# Side-chain swaps in a nanobody designed against a DUF6883 protein

The starting design was a 126-residue nanobody (VHH) modelled against a DUF6883 domain-containing protein from Cyanophyceae. All structures described here, and every gain or loss in stability, came from computation rather than measurement. Residues are numbered sequentially along each chain, not by an antibody scheme.

Target sequence: MKLPYGDQADVKQITDKLQTYSLSLTHPNGKHKARLFRAKLGITINNQDFLITKLREVAAHYKNFELTNSDQYGERYVAVFPMTTTVGTAQILSAWIIRPGETYPRLTSVYPIRN

Starting nanobody: EVQLLESGGGLVQAGDSLRLSCAASGRTFSSLSFGWFRQAPGKEREFVAAILSVRGSTYYADSVKGRFTISRDNAKNTVYLQMNSLKPEDTAIYYCAALVPKGPKRVSEEEDYDYWGQGTQVTVSS

Predicted structure:
């Protein structure tokens, strides 16, 4: 399925999540994701625009999202998509939430997974 | 551009039921989220109920939950508010509103709605 309201994914929310967590080499839990992004794809905070652009494209157009959970805190969706850079190719897991009464998705997690 | 026309208001007794209708025209109906708001004399306008464009999820103010039901009919481009077990406290002008899902919006926030109807009076006598 497509991500509901996927074309309304907010670039500021995505950027903040990447900078403070998924691409942060100093975050106690996010640093492992940041290391994988650098090692597999050469992606860091310094060139994150490539990942932001890809995430917005996936949110708006990707057709293989899965609803993984629906409860009082919202609906959670996951998509796995390929990404290629000059460093390599990896499968990327992206996790999203639509909170109750909101008409846009929020990025909750993103990281390269094993082949 | 969206035009909204409410109907179905009137005078009823406490415990009665009433169904409001909101006819929508202009934009593609199926792409819009809709809300009902109400304003009692001397009070600020308050959220009543909403129905989202995607998946048709519904949300209600606590004061009406279990008594009111919002629904939509895409074939007729119409939104309904079924109001059961009406109380004198439900006396208000009821407004239909439409929300275009552009930018970060929440259906309970009246400031996030793009189009508004003129309202219909509901009066509940004890």
């Amino acid at each position: 399925m497509k991500l509901p309201y996927g074309d309304q994914a907010d670039v500021k929310q995505i950027t903040d999540k990447l900078q403070t967590y998924s691409l942060s080499l100093t975050h106690p839990n996010g640093k492992h994701k940041a290391r994988l992004f650098r090692a597999k794809l050469g992606i860091t905070i310094n060139n994150q625009d490539f990942l932001i652009t890809k995430l917005r494209e996936v949110a708006a157009h990707y057709k293989n999202f899965e609803l993984t959970n629906s409860d009082q805190y919202g609906e959670r969706y996951v998509a796995v998509f390929p990404m290629t850079t000059t460093v390599g190719t990896a499968q990327i897991l992206s996790a999203w939430i639509i909170r109750p009464g909101e008409t846009y998705p929020r990025l909750t997690s993103v990281y390269p997974i094993r082949n | 551009e969206v035009q909204l026309l409410e109907s179905g208001g009137g005078l009823v007794q406490a415990g009665d039921s009433l169904r409001l209708s909101c006819a929508a025209s202009g934009r593609t109906f199926s792409s819009l989220s809709f809300g009902w708001f109400r304003q009692a004399p001397g009070k600020e306008r308050e959220f009543v109920a909403a129905i989202l464009s995607v998946r048709g999820s519904t949300y209600y103010a606590d004061s009406v939950k279990g008594r009111f039901t919002i629904s939509r009919d895409n074939a007729k481009n119409t939104v309904y508010l079924q109001m059961n077990s009406l109380k004198p406290e439900d006396t208000a002008i009821y407004y239909c509103a439409a929300l275009v899902p552009k930018g970060p919006k929440r259906v309970s926030e009246e400031e996030d709605y793009d189009y508004w109807g003129q309202g219909t009076q509901v009066t509940v006598s004890s």

The nanobody sat mainly across two stretches of the target, P4 to Q8 and the loop from P100 to Y104. In its CDR2, L52, S53 and V54 gathered around target Y5, R55 formed a salt bridge with target E75, and Y59 lay against target P100 and G101. In its CDR3, P101 rested on target Y5, the backbones of P101 and G103 hydrogen-bonded to target Q8, and P104 met target Y104. Binder K105 and V107 paired backbone to backbone with target T103 and G101, while binder R106, between them, formed a salt bridge with target E102.

Each step made one or more swaps in the parent sequence, meaning the best design up to that point, and was compared with it.

## 1. R55K+Y59S+K102L

R55K+Y59S+K102L was predicted to destabilize the complex greatly. Binder R55 had paired with target E75, Y59 had covered target P100 and G101, and K102 had only grazed target Q8. The variant could not be placed reliably. Losing the tyrosine ring may have cost packing, but the effects of the swaps could not be separated.

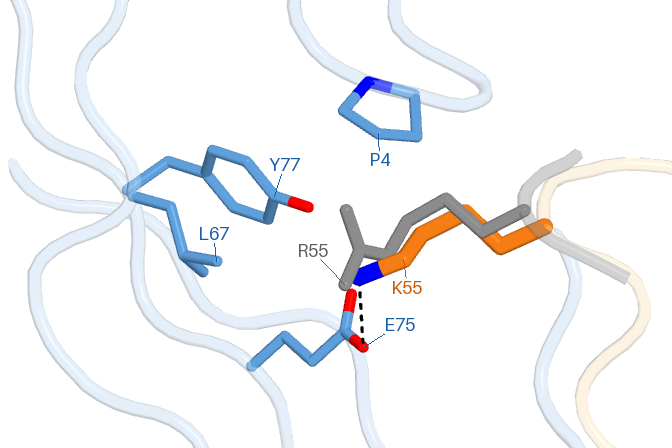
Binder swap R55K near target P4, L67, E75 and Y77, with the old side chain in gray, the new one in orange and target residues in blue. Here and below, any dashes link polar atoms that lie close in one sampled model; the discussion ignores those that don't recur across predictions.

## 2. S57Y+L99I+P104I

A large destabilization was predicted for S57Y+L99I+P104I. Binder S57 and L99 had been marginal neighbours of target E75 and T103, respectively, while P104 had rested against target Y104. No dependable arrangement emerged. Added bulk in CDR2 or the loss of proline's rigidity in CDR3 could have been responsible.

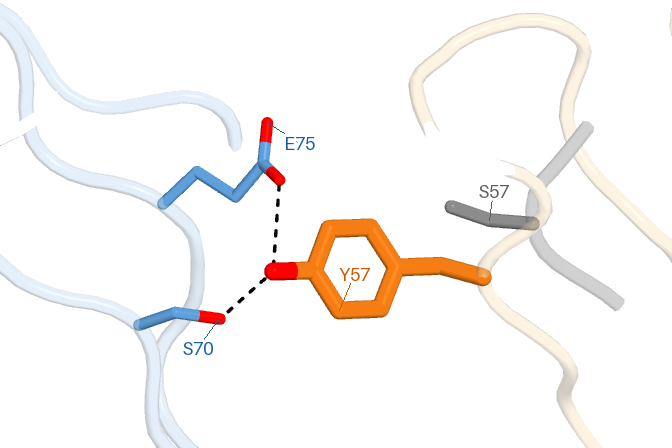
Binder swap S57Y beside target S70 and E75.

## 3. G103S

G103S alone was predicted to destabilize the complex severely. Binder G103 had hydrogen-bonded to target Q8 through its backbone, and the serine variant had no well-defined position on the target. Glycine fits tight spaces and adopts backbone angles unfavorable to other residues, so even a small side chain may have disturbed this part of CDR3.

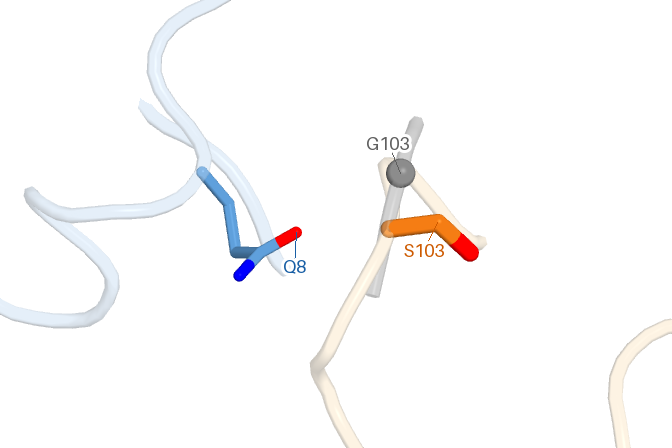
Binder swap G103S beside target Q8.

## 4. L52F

With L52F, the complex was predicted to be strongly destabilized. Binder L52 had lain against target Y5. Phenylalanine kept the hydrophobic character while adding a larger, rigid ring, but the variant's placement was too uncertain to show why it fared poorly in this parent sequence.

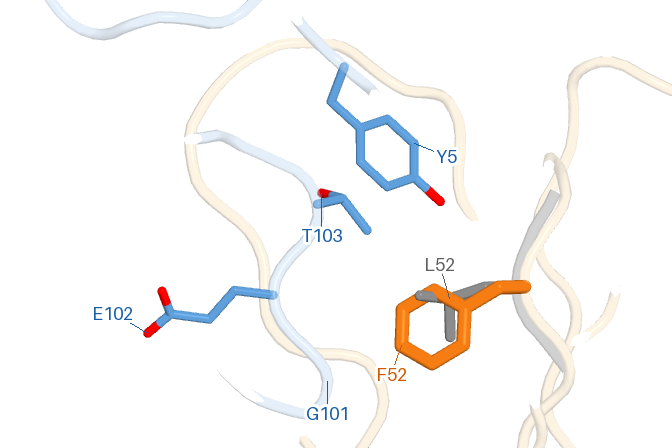
Binder swap L52F, laid onto the earlier design's pose, with target Y5, G101, E102 and T103.

## 5. G103T

G103T was predicted to destabilize the complex by a wide margin. The backbone bond from binder G103 to target Q8 could not be assessed, because the variant did not dock convincingly. Branched threonine restricts the backbone more than serine does, and the two results together suggested that this position needed glycine's flexibility or small size.

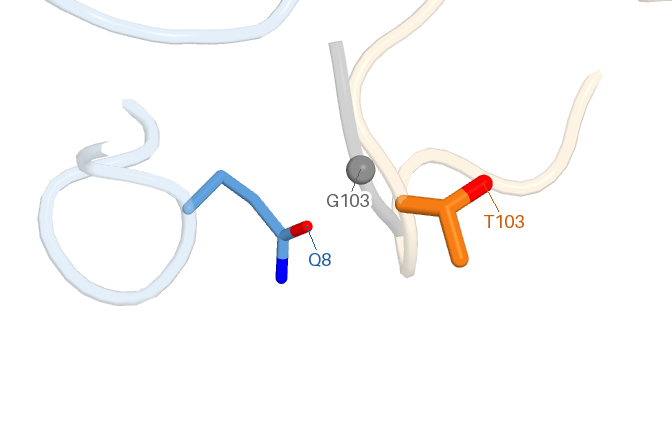
Binder swap G103T beside target Q8.

## 6. S53L+Y59N+P101N

S53L+Y59N+P101N was predicted to destabilize the complex. The swaps removed the binder's S53 hydroxyl, a hydrogen-bonding partner of target Y5, its Y59 ring over target P100 and G101, and its P101 ring against target Y5. Any of these losses might have mattered, and no trustworthy model of the new interface was obtained. The starting design remained the parent sequence.

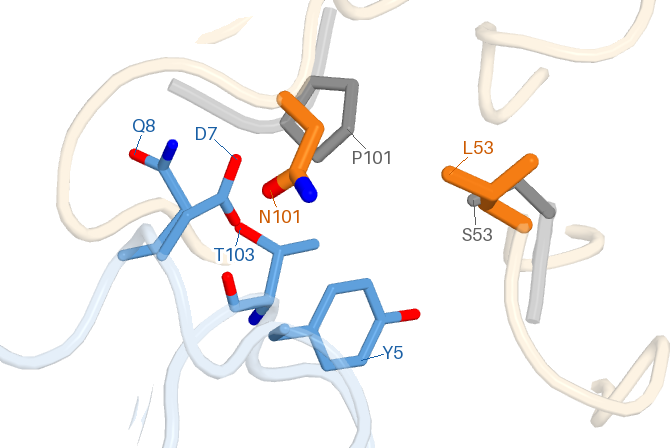
Binder swaps P101N and S53L with target Y5, D7, Q8 and T103.

## 7. S33I

S33I was predicted to stabilize the complex. Binder S33, in CDR1, had scarcely reached target Y5 and T103, whereas isoleucine made close contact with both. Its larger nonpolar side chain probably filled space between the two target stretches, against the tyrosine ring and the threonine. Elsewhere, binder S57 gained a hydrogen bond to target E75. This variant became the parent sequence.

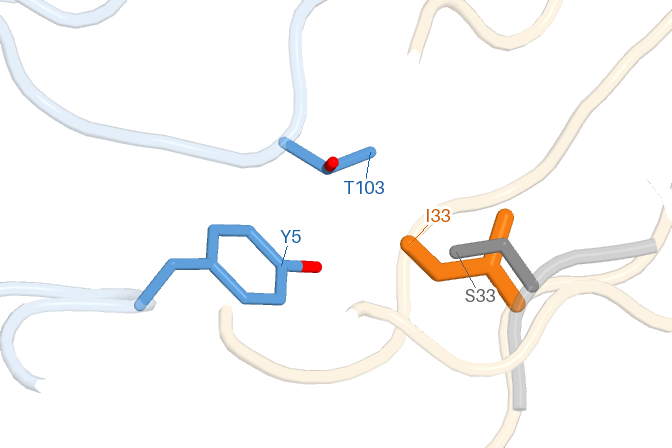
Binder swap S33I with target Y5 and T103.

## 8. L52V+V54L+V107P

For L52V+V54L+V107P, the prediction was a major destabilization. Binder L52 and V54 had both contacted target Y5, V54 had also met target P4, and V107 had paired its backbone with target G101. The variant's orientation was unresolved. Proline lacks a backbone amide hydrogen and could have broken that pairing, although reshaping the surface against target Y5 may also have contributed. The swaps were dropped.

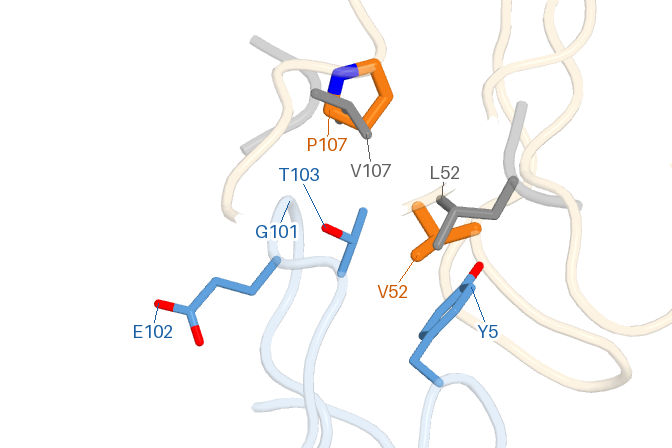
Binder swaps V107P and L52V with target Y5, G101, E102 and T103.

## 9. L52F

L52F, now made alongside I33, was predicted to stabilize the complex. Where binder L52 had contacted only target Y5, the phenylalanine ring also reached target G101, E102 and T103, spanning both stretches. Binder L99 and K105 gained packing against target T103, while R55 lost its packing against target E75 but kept the salt bridge.

The parent sequence differed from that of step 4 only by S33I, so the predicted benefit depended on that swap. Isoleucine may have supported the ring or steadied the surrounding interface. F52 was carried forward with I33.

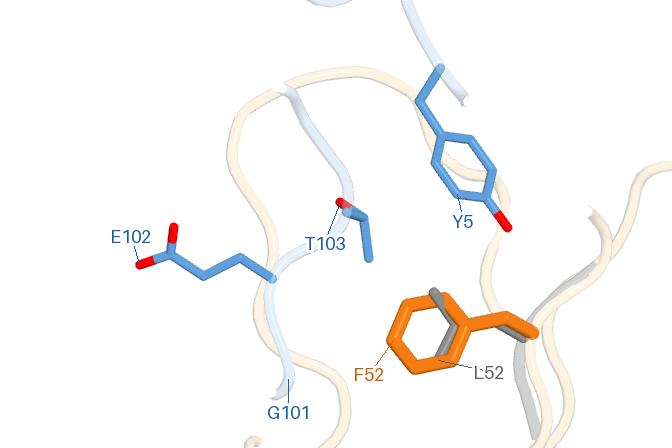
Binder swap L52F with target Y5, G101, E102 and T103.

## 10. R55K+P104A+K105R

R55K+P104A+K105R was predicted to destabilize the complex substantially. Binder R55 had contacted target L67 and paired with E75, whereas lysine lay against target M1 instead. Binder A104 still met target Y104. Binder R105 kept the backbone bonds to target T103 but lost the packing there, and binder L99 lost its own as well. Looser packing around T103 and the missing salt bridge were both plausible causes, and the variant was not kept.

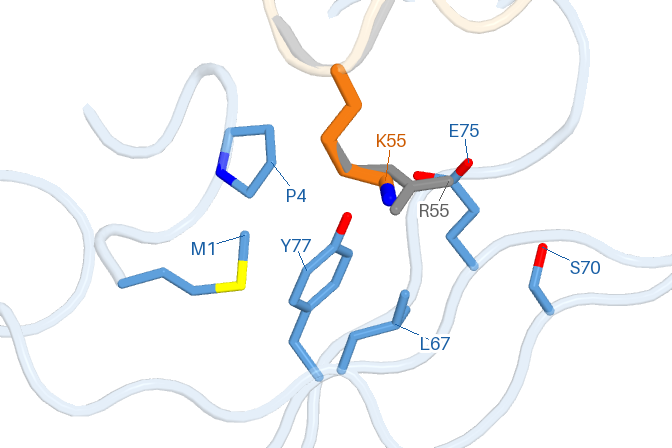
Binder swap R55K with target M1, P4, L67, S70, E75 and Y77.

## 11. Y59V

The single swap Y59V was predicted to destabilize the complex. Binder Y59 had covered target P100 and G101, while valine only brushed G101. Proline and glycine present a shallow surface that suits an aromatic face, and valine was probably too short to cover it. The parent sequence kept its tyrosine.

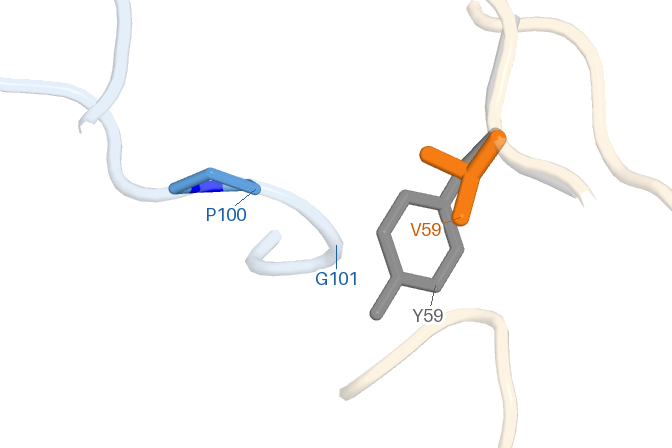
Binder swap Y59V with target P100 and G101.

## 12. P104Q

P104Q was predicted to destabilize the complex sharply. Binder P104 had leaned against target Y104, and the glutamine variant found no reliable seat on the target. Releasing proline's backbone constraint may have loosened CDR3 in this parent sequence, though there were no contacts from which to judge. The swap was not retained here.

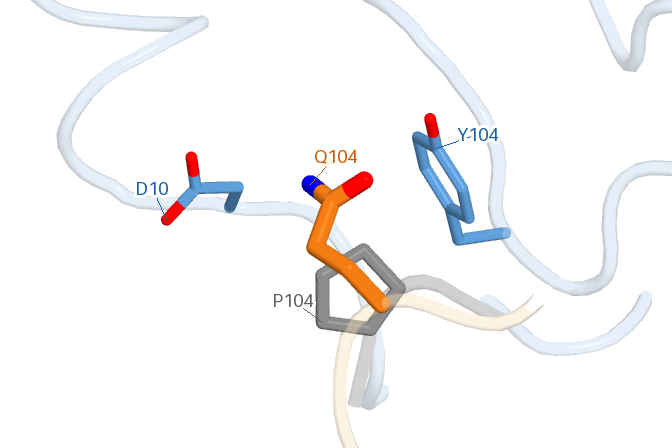
Binder swap P104Q, laid onto the earlier design's pose, with target D10 and Y104.

## 13. R55G+G56D+P104Q

R55G+G56D+P104Q was predicted to stabilize the complex. Binder Q104 kept the contact with target Y104, reached target D10 and hydrogen-bonded to the backbone of target Q8, a bond that proline's side chain cannot make. Binder G55 gave up arginine's contacts with target L67 and E75, and position 56 had no persistent target contact before or after. Binder S57 also lost its bond to target E75, and F52 its contact with target E102.

Because P104Q alone had fared badly, one or both CDR2 swaps were needed for the predicted gain. The contacts did not explain this, although moving the glycine may have altered the CDR2 turn. All three swaps entered the parent sequence.

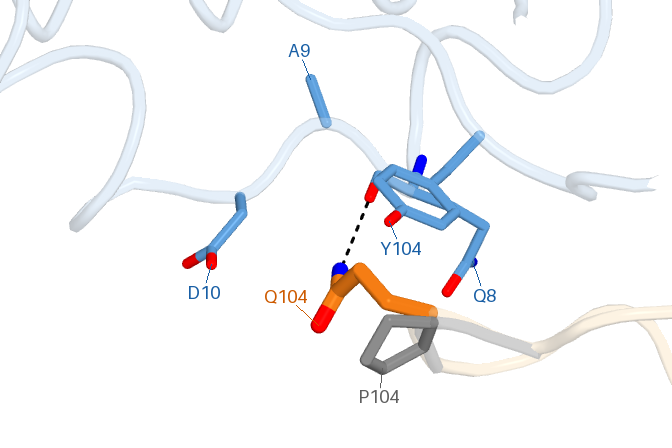
Binder swap P104Q with target Q8, A9, D10 and Y104.

## 14. P101L

A pronounced destabilization was predicted for P101L. Leucine kept binder P101's contact with target Y5 and added one with target T103, but binder S53 lost a hydrogen bond to Y5 and K105 lost its packing against T103. The bulkier, more flexible residue may have displaced its neighbours or changed the shape of CDR3. Proline was retained.

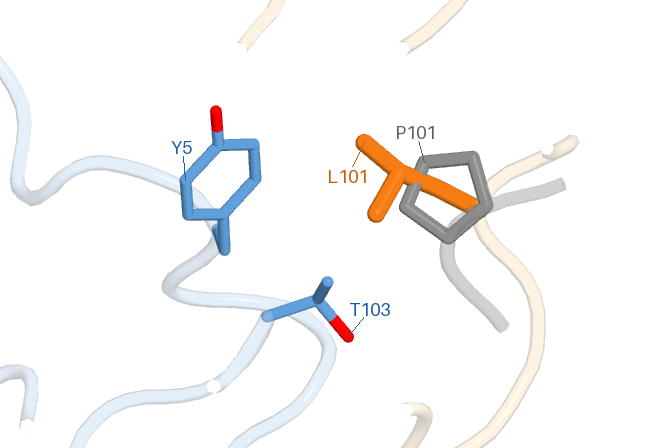
Binder swap P101L with target Y5 and T103.

## 15. V54M+G103S+V107L

V54M+G103S+V107L was predicted to destabilize the complex heavily. Binder V54 had contacted target P4 and Y5, G103 had bonded to target Q8, and V107 had paired with target G101. The variant's binding geometry was indeterminate. G103S was a likely contributor, given step 3, but the longer replacements for the valines were not tested separately.

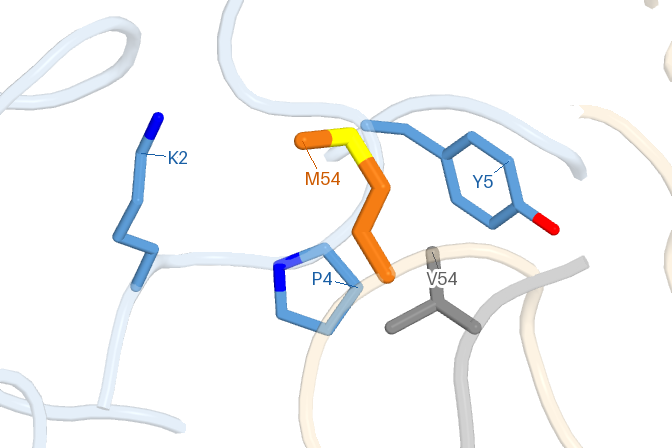
Binder swap V54M with target K2, P4 and Y5.

## 16. I33R

I33R was predicted to leave the complex greatly destabilized. Binder I33 had fitted against target Y5 and T103, and no credible arrangement was found with arginine. A long, charged side chain was probably hard to accommodate where a compact nonpolar one had improved on serine.

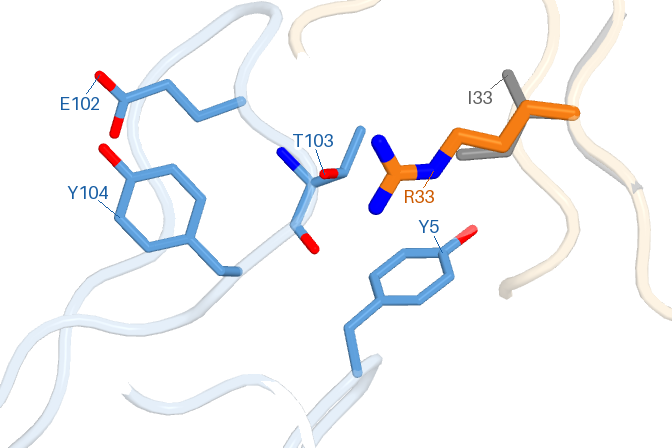
Binder swap I33R, laid onto the earlier design's pose, with target Y5, E102, T103 and Y104.

## 17. F52Y+G103T+K105Y

F52Y+G103T+K105Y was predicted to destabilize the complex to a large degree. Binder F52 had spanned target Y5, G101 and T103, G103 had bonded to target Q8, and K105 had run along target T103. The variant could not be positioned with confidence. G103T had been damaging alone in step 5, so little could be concluded about either tyrosine. The parent sequence was unchanged.

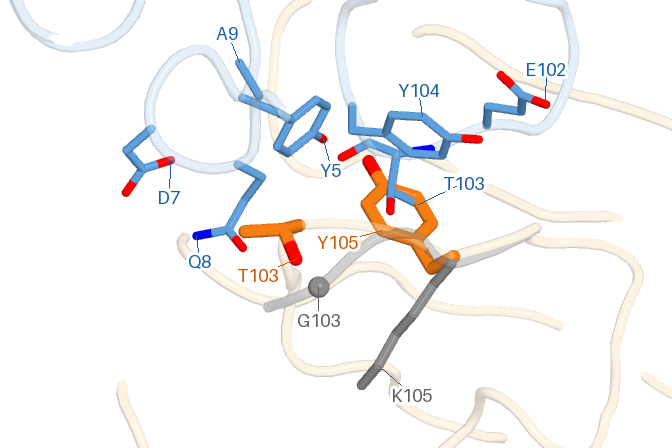
Binder swaps G103T and K105Y, laid onto the earlier design's pose, with target Y5, D7, Q8, A9, E102, T103 and Y104.

## The final design and the target's preferences

The best design came from step 13 and carried S33I+L52F+R55G+G56D+P104Q. Its interface was modelled with confidence, and its complex was predicted to be far more stable than that of the starting design.

Final nanobody: EVQLLESGGGLVQAGDSLRLSCAASGRTFSSLIFGWFRQAPGKEREFVAAIFSVGDSTYYADSVKGRFTISRDNAKNTVYLQMNSLKPEDTAIYYCAALVPKGQKRVSEEEDYDYWGQGTQVTVSS

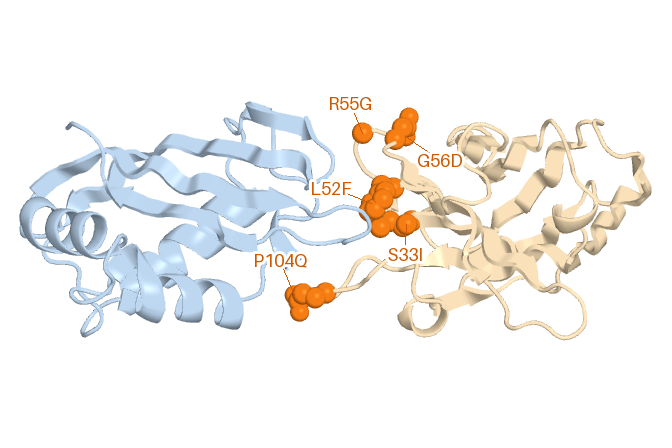
The whole final complex, with the target in pale blue, the binder in pale orange and side chains that differ from the start as orange spheres.

The predictions favored nonpolar packing around target Y5 and T103. Binder position 33 suited isoleucine, and position 52 suited phenylalanine once that isoleucine was present. Binder S53, V54 and P101 completed the surroundings of target Y5, with L99 and K105 against target T103. Over target P100 and G101, the aromatic ring of binder Y59 was preferred to valine.

Along CDR3, the favored designs kept backbone bonds from binder G103, K105 and V107 to target Q8, T103 and G101, respectively. Binder R106 kept its salt bridge with target E102, despite lying near the like charge of the target's own R106. Glutamine at binder position 104 extended the interface, but was favored only together with R55G+G56D, a combination that also showed the salt bridge to target E75 to be dispensable in that setting.

The predictions argued against serine or threonine at binder position 103, arginine at 33, leucine at 101 and valine at 59. They also cautioned against rejecting a swap on the evidence of one parent sequence, since both L52F and P104Q fared differently once other residues had changed.